# Shaping a nanobody interface on TonB

The binder covers a surface of the energy transducer TonB from Paracoccaceae where a helix, a loop and a strand edge present a largely nonpolar patch bordered by charged residues. It is a nanobody of 123 residues, numbered sequentially rather than by an antibody scheme. All structures and changes in binding are computed, and none has been confirmed by measurement.

Target sequence: MGSASTDAMSSVIELRAHMRPDGGVERVEMLSANGPSEAGNRTAYETARRAVMRCAQNGALPADKYEQWQQIDMTFDYNAMRLR

Starting design: QVQLVESGGGLVQAGGSLRLSCAASGSSVRDNNMGWYRQAPGKERELVAAILLFGLIIYADSVKGRFTISRDNAKNTVYLQMNSLKPEDTAVYYCNFRKDTSGRNLGDGEDYWGKGTPVTVSS

The predicted pose of the binder on its target:
Amino acid sequence: MGSASTDAMSSVIELRAHMRPDGGVERVEMLSANGPSEAGNRTAYETARRAVMRCAQNGALPADKYEQWQQIDMTFDYNAMRLR
Amino acid sequence: QVQLVESGGGLVQAGGSLRLSCAASGSSVRDNNMGWYRQAPGKERELVAAILLFGLIIYADSVKGRFTISRDNAKNTVYLQMNSLKPEDTAVYYCNFRKDTSGRNLGDGEDYWGKGTPVTVSS
């Protein structure tokens, strides 16, 4: 059984960000995860949620009208983030 | 000075595939938000796919499951693999690069655009 950190490195997480009208993020929902363990997937999700919040703070999420982007579906690949 | 050179566009039959490339120079694709946009005649430019910092990827609903954005940091290039192409995908495709200082509010950040690569999908 691998550690949560090691398992998280192989996870791909599908996420849904629920947006507020002012462009902030109300909450982030995990839609799916494909890692080998629940603990690893949870760790990857927590990392992904922080990434969404950081992108929102930097204005990197779509700046389109709220009615078009009330929910933004995103893919998070921990390996792609780390291996940059 | 950032420069973006798109390639890979052309004429393709419906159901076919194309791979677009965006080679960047003057800055790193690794450290910046990159995206593909498209514009059909008489329509507004729209986001197709974005590959953001921190491992995040966004797709427009109309292309989910058919298009894949990816990044090759060693070649400083961003790709858009387009499968199962439809006539409604016909447009000029633009690579976009937004210079980012990692976790800072950009304010007057600079957007860079390529010249575009035309894609025509015939029925």

Each round edits the current lead, the best design so far.

## Round 1: S102K

Grafting S102K onto the starting design leaves its predicted grip about the same. In CDR3, S102 has no steady contact and lysine only grazes target N58, apparently too little to matter. The edit is not kept.

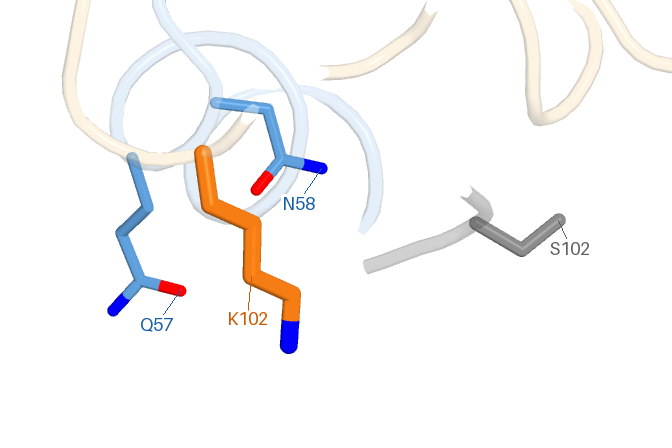
S102K near target Q57 and N58, with the old binder laid onto the new pose; in close-ups, old side chains are gray, new ones orange and target residues blue. Throughout, dashed lines are the polar contacts of just the one model drawn; a bond that most other predictions lack is treated as absent in the text.

## Round 2: D31Y and G103N

The D31Y/G103N variant is predicted to bind far less tightly than the current lead. D31 in CDR1 has no steady contact, and G103 in CDR3 only brushes target N58. The variant cannot be placed reliably, and these sparse contacts do not explain the loss.

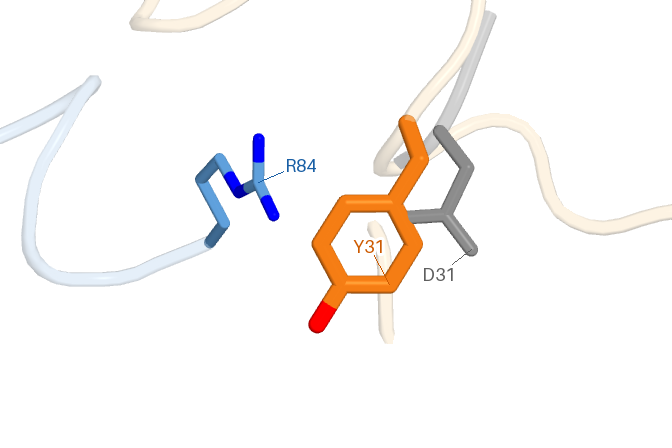
D31Y and target R84, with the variant laid onto the earlier design's pose.

## Round 3: G55H and D111E

Versus the current lead, G55H with D111E is predicted to be the stronger binder, and both edits are carried forward. In CDR2, histidine exchanges glycine's backbone hydrogen bond with target D77 for packing against target A80 and M81. Binder N33 also gains target A60. Position 111 in CDR3 has no steady contact either way, so the added ring is the likelier cause, though it is not tested alone.

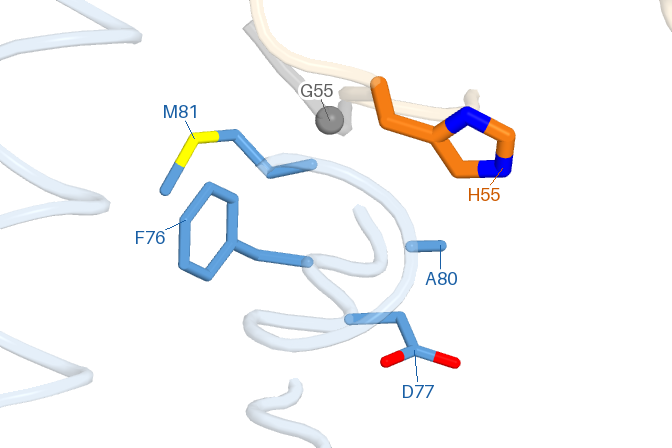
G55H with target F76, D77, A80 and M81.

## Round 4: L52V and G103A

With L52V and G103A, modelled binding is greatly diminished, and no dependable pose emerges. L52 in CDR2 rests on target C55, while G103 now has no steady contact. The shorter valine may fall short of the cysteine, or the loop may need glycine's flexibility.

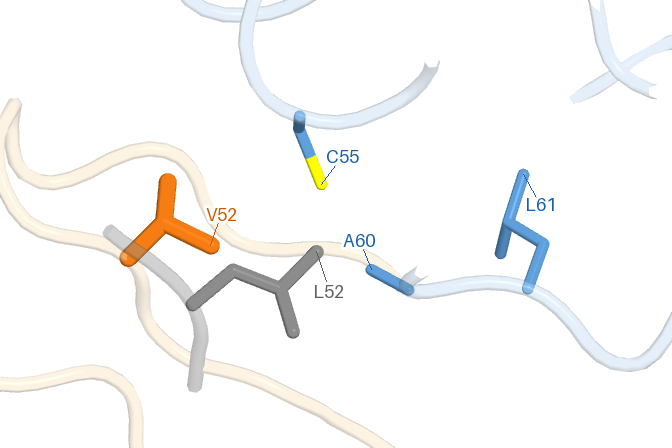
L52V with target C55, A60 and L61.

## Round 5: K99I

If K99I is made, predicted binding stays put. The CDR3 lysine only skims target N58, and isoleucine makes no steady contact, suggesting a peripheral position. Binder R45 gains a backbone hydrogen bond to target K65, without evident benefit. The lead is unchanged.

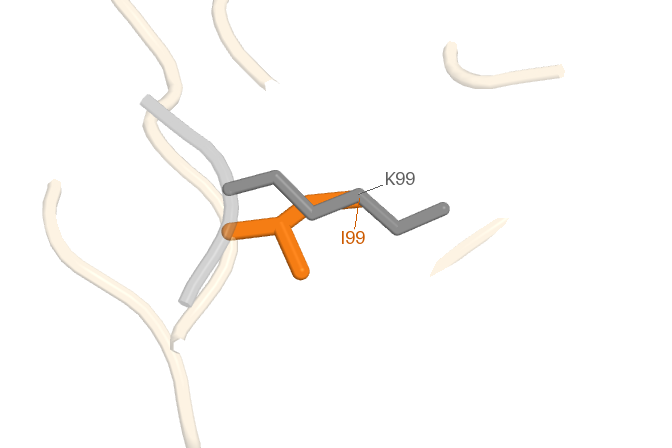
K99I, with no target residue close enough to be drawn.

## Round 6: H55I and L56F

Grafting H55I and L56F onto the current lead sharply loosens its predicted grip, leaving the pose uncertain. H55 lies against target A80 and M81, and its neighbour L56 nestles among target A51, V52, M74 and F76. Both replacements are hydrophobic, so shape may be the problem: phenylalanine could overfill the leucine's site, and isoleucine lacks histidine's flat ring.

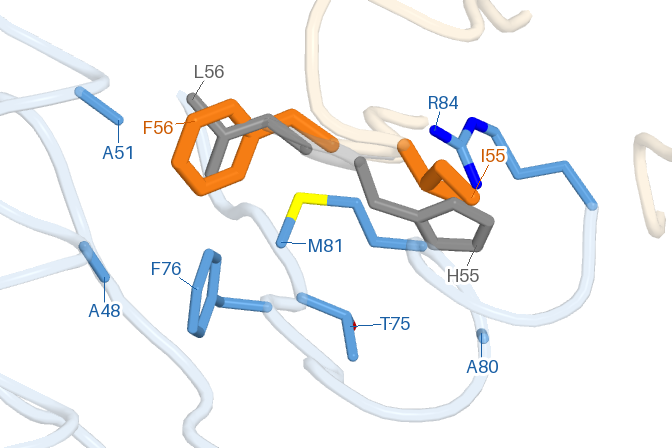
H55I and L56F with target A48, A51, T75, F76, A80, M81 and R84.

## Round 7: F54K and R98I

The F54K/R98I variant is expected to bind much less tightly and has no reliable pose. F54 in CDR2 packs against target A51 and R54, where lysine would bring like charges together. R98 in CDR3 lies on target G59 and A60 and hydrogen-bonds to the G59 backbone, which an isoleucine side chain cannot do. Either change could be responsible.

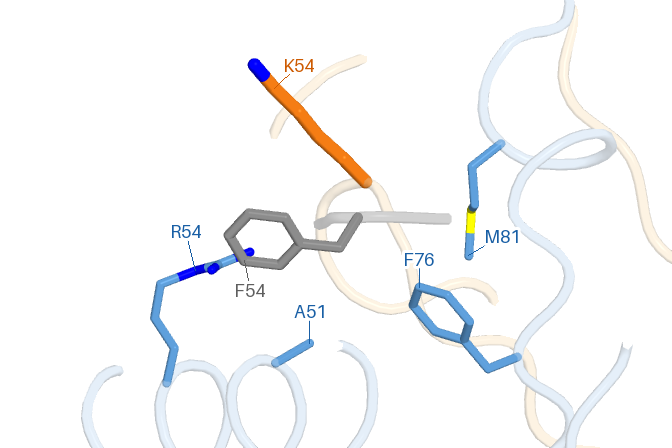
F54K with target A51, R54, F76 and M81.

## Round 8: L56I and R98G

Versus the current lead, L56I with R98G is probably the weaker binder in the model. Isoleucine keeps target A51, M74 and F76 but loses V52, and glycine gives up the arginine's contacts. The pose shifts: binder L52 replaces N33 against target A60, and binder K64 forms a salt bridge with target D73. These gains apparently fail to compensate.

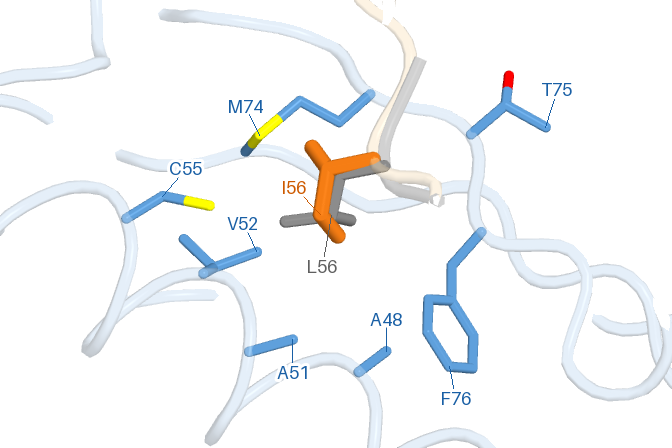
L56I with target A48, A51, V52, C55, M74, T75 and F76.

## Round 9: H55F and R98Y

With H55F and R98Y, predicted binding falls steeply, and the variant cannot be positioned with confidence. Phenylalanine retains a ring for target A80 and M81 but lacks histidine's polarity, while tyrosine may not reproduce arginine's bond to target G59. Every replacement of R98 has fared poorly, though always alongside another edit.

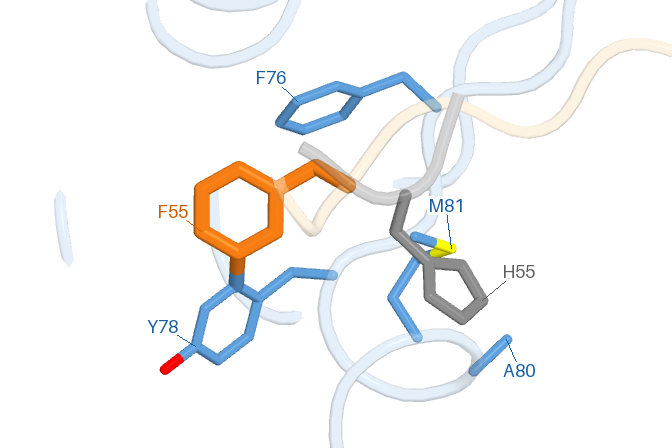
H55F with target F76, Y78, A80 and M81.

## Round 10: I58E

If I58E is made, predicted binding drops sharply and the pose becomes unreliable. I58 in CDR2 packs against target P62, I72 and M74. Glutamate would put a charge among these nonpolar side chains, probably losing its surrounding water without finding a partner. Here the loss belongs to a single edit.

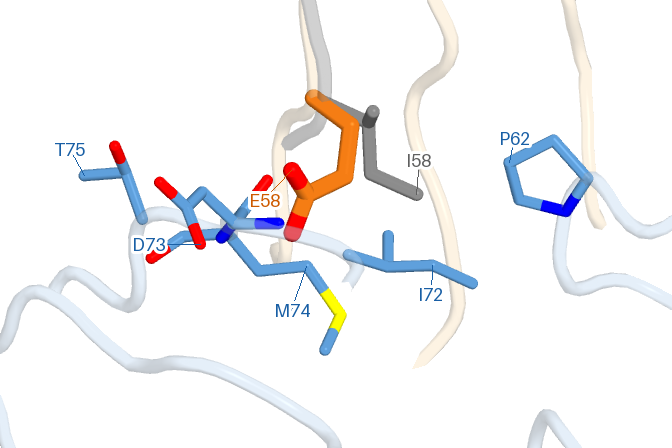
I58E with target P62, I72, D73, M74 and T75, the variant laid onto the earlier design's pose.

## Round 11: F54W and L106S

Grafting F54W and L106S onto the current lead improves its predicted grip, and both are retained. Where phenylalanine meets target A51 and R54, tryptophan spans T47, R50, A51 and M81. Position 106 in CDR3 makes no steady contact before or after. The broader ring is the plausible source of the gain, although its effect is not isolated.

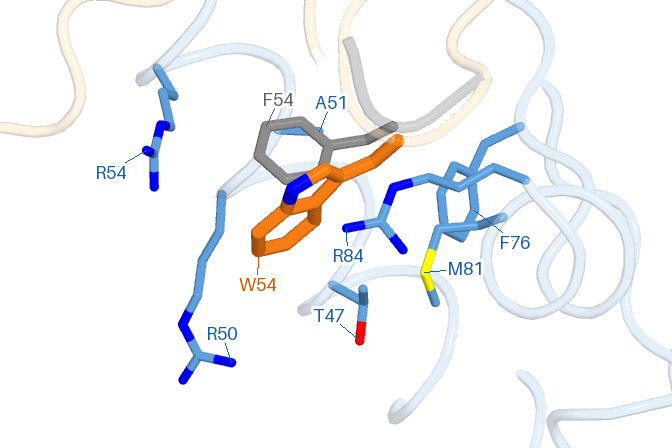
F54W with target T47, R50, A51, R54, F76, M81 and R84.

## Round 12: R30Y and N33W

The R30Y/N33W variant is predicted to bind far less tightly. In CDR1, Y30 keeps the packing on target R84 and adds a hydrogen bond to the target M81 backbone, while W33 still meets target A60. Binder R98, however, loses its packing on target G59. The bulky tryptophan may crowd this loop, but the contacts hardly explain so large a drop.

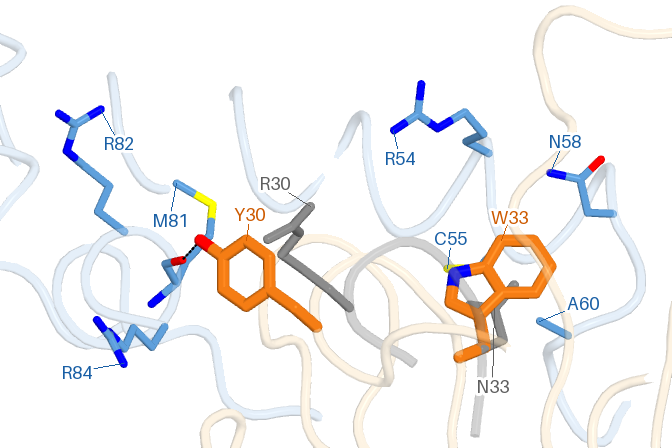
R30Y and N33W with target R54, C55, N58, A60, M81, R82 and R84.

## Round 13: L53Y

Versus the current lead, L53Y is predicted to be the stronger binder, and it becomes the new lead. In CDR2, leucine touches target R54 and C55, whereas tyrosine covers A51 and R54. An aromatic face suits an arginine neighbour and may settle the binder more closely. Consistent with this, target R84 gains a salt bridge with binder D31 and packing from binder W54.

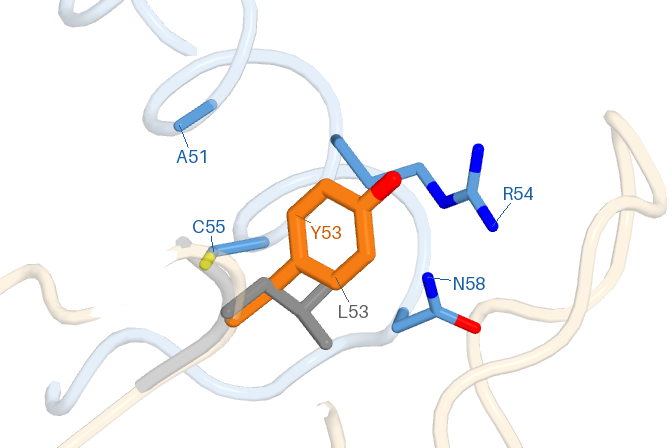
L53Y with target A51, R54, C55 and N58.

## Round 14: I57R and I58L

With I57R and I58L, modelled binding is preserved, and the lead stands. Binder position 57 bonds to target T75 backbone to backbone, which arginine also manages. L58 keeps target W69 and M74 but loses P62 and I72; remaining nonpolar may suffice. Binder R30 leaves target R84, and binder G107 loses its backbone bond with target Q57, at no apparent net cost.

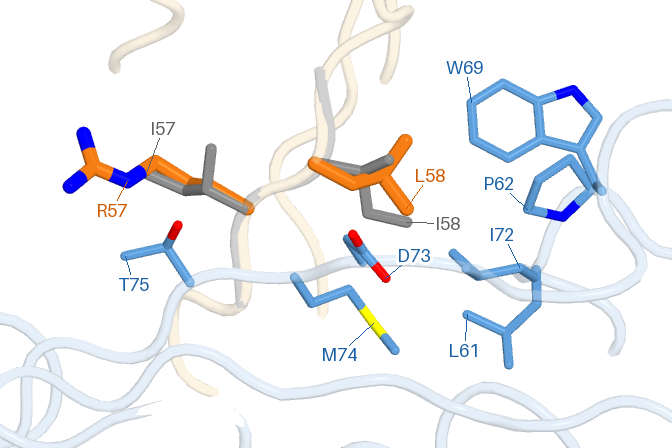
I57R and I58L with target L61, P62, W69, I72, D73, M74 and T75.

## Round 15: D31Y and L52I

If D31Y and L52I are made, predicted binding goes down markedly, with no trustworthy pose. Tyrosine cannot keep D31's salt bridge with target R84, and isoleucine branches closer to the backbone than the leucine resting on target C55. D31Y also features in a large loss before that bridge exists, so the bridge may not be the whole explanation.

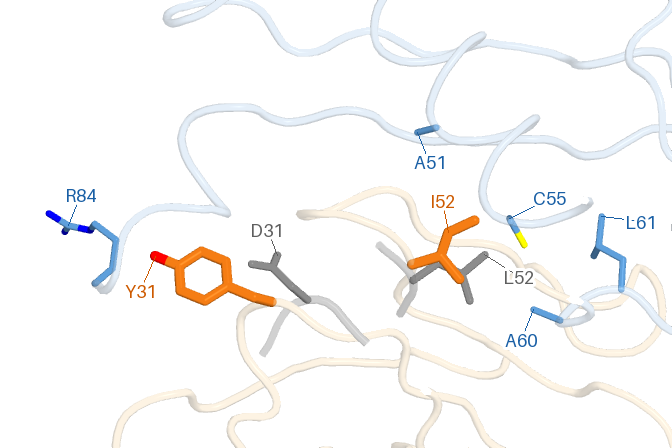
D31Y and L52I with target A51, C55, A60, L61 and R84.

## Round 16: L52F and T101Y

Grafting L52F and T101Y onto the current lead greatly loosens its predicted grip. F52 extends from target C55 to A60 and L61. In CDR3, Y101 keeps the backbone hydrogen bond to target N58 but loses threonine's additional one. Binder Y53 moves from target A51 to R84, while binder W54 and G107 lose target R84 and Q57 respectively. The extra bulk may displace neighbours that already fit well.

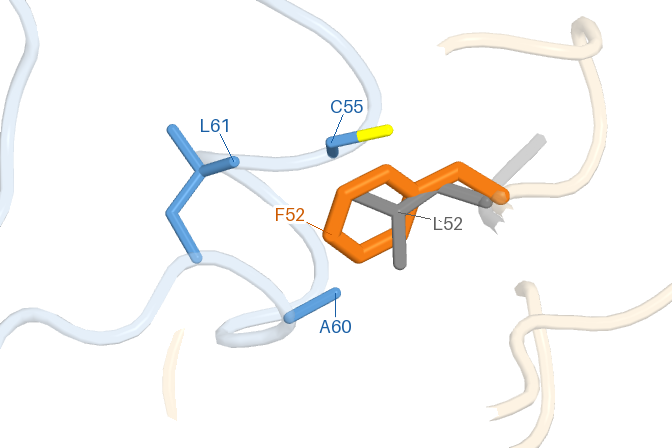
L52F with target C55, A60 and L61.

## The resulting design

The best design is that of round 13, carrying L53Y, F54W, G55H, L106S and D111E. It is predicted to bind far better than the starting design, with a confidently modelled interface.

Final design: QVQLVESGGGLVQAGGSLRLSCAASGSSVRDNNMGWYRQAPGKERELVAAILYWHLIIYADSVKGRFTISRDNAKNTVYLQMNSLKPEDTAVYYCNFRKDTSGRNSGDGEEYWGKGTPVTVSS

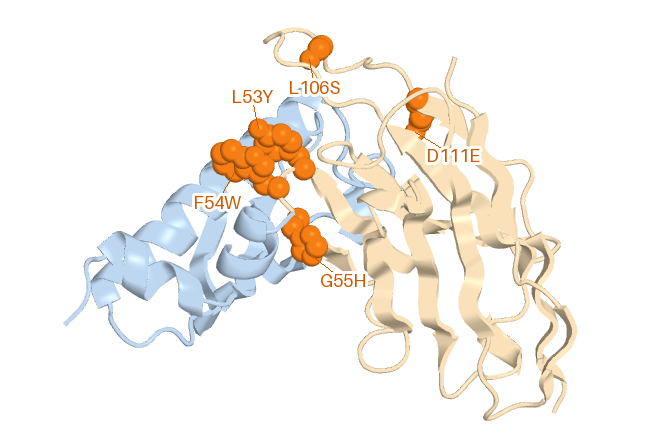
The final complex, with the target pale blue, the binder pale orange and side chains differing from the start as orange spheres.

## What this target asks of a binder

The predictions favor an interface built on CDR2. Rings suit binder positions 53 to 55: tyrosine against target A51 and R54, tryptophan across T47, A51, M81 and R84, and histidine on A80 and M81. Beside them, leucines at 52 and 56 and isoleucine or leucine at 58 cover the nonpolar patch, supported by framework L47 on target P62 and W69. Binder position 57 contributes through its backbone and appears more permissive.

Polar contacts frame this core. Binder D31, E44 and D100 pair with target R84, K65 and R54 respectively, while binder R98, T101 and G107 hydrogen-bond to target G59, N58 and Q57. Lone edits at binder positions 99 and 102 make little difference.

The clearest thing to avoid is a negative charge at binder position 58. The predictions also disfavor replacing L52, H55, L56 or R98, putting lysine at 54, and adding bulky aromatics to CDR1, although these cautions rest on paired edits.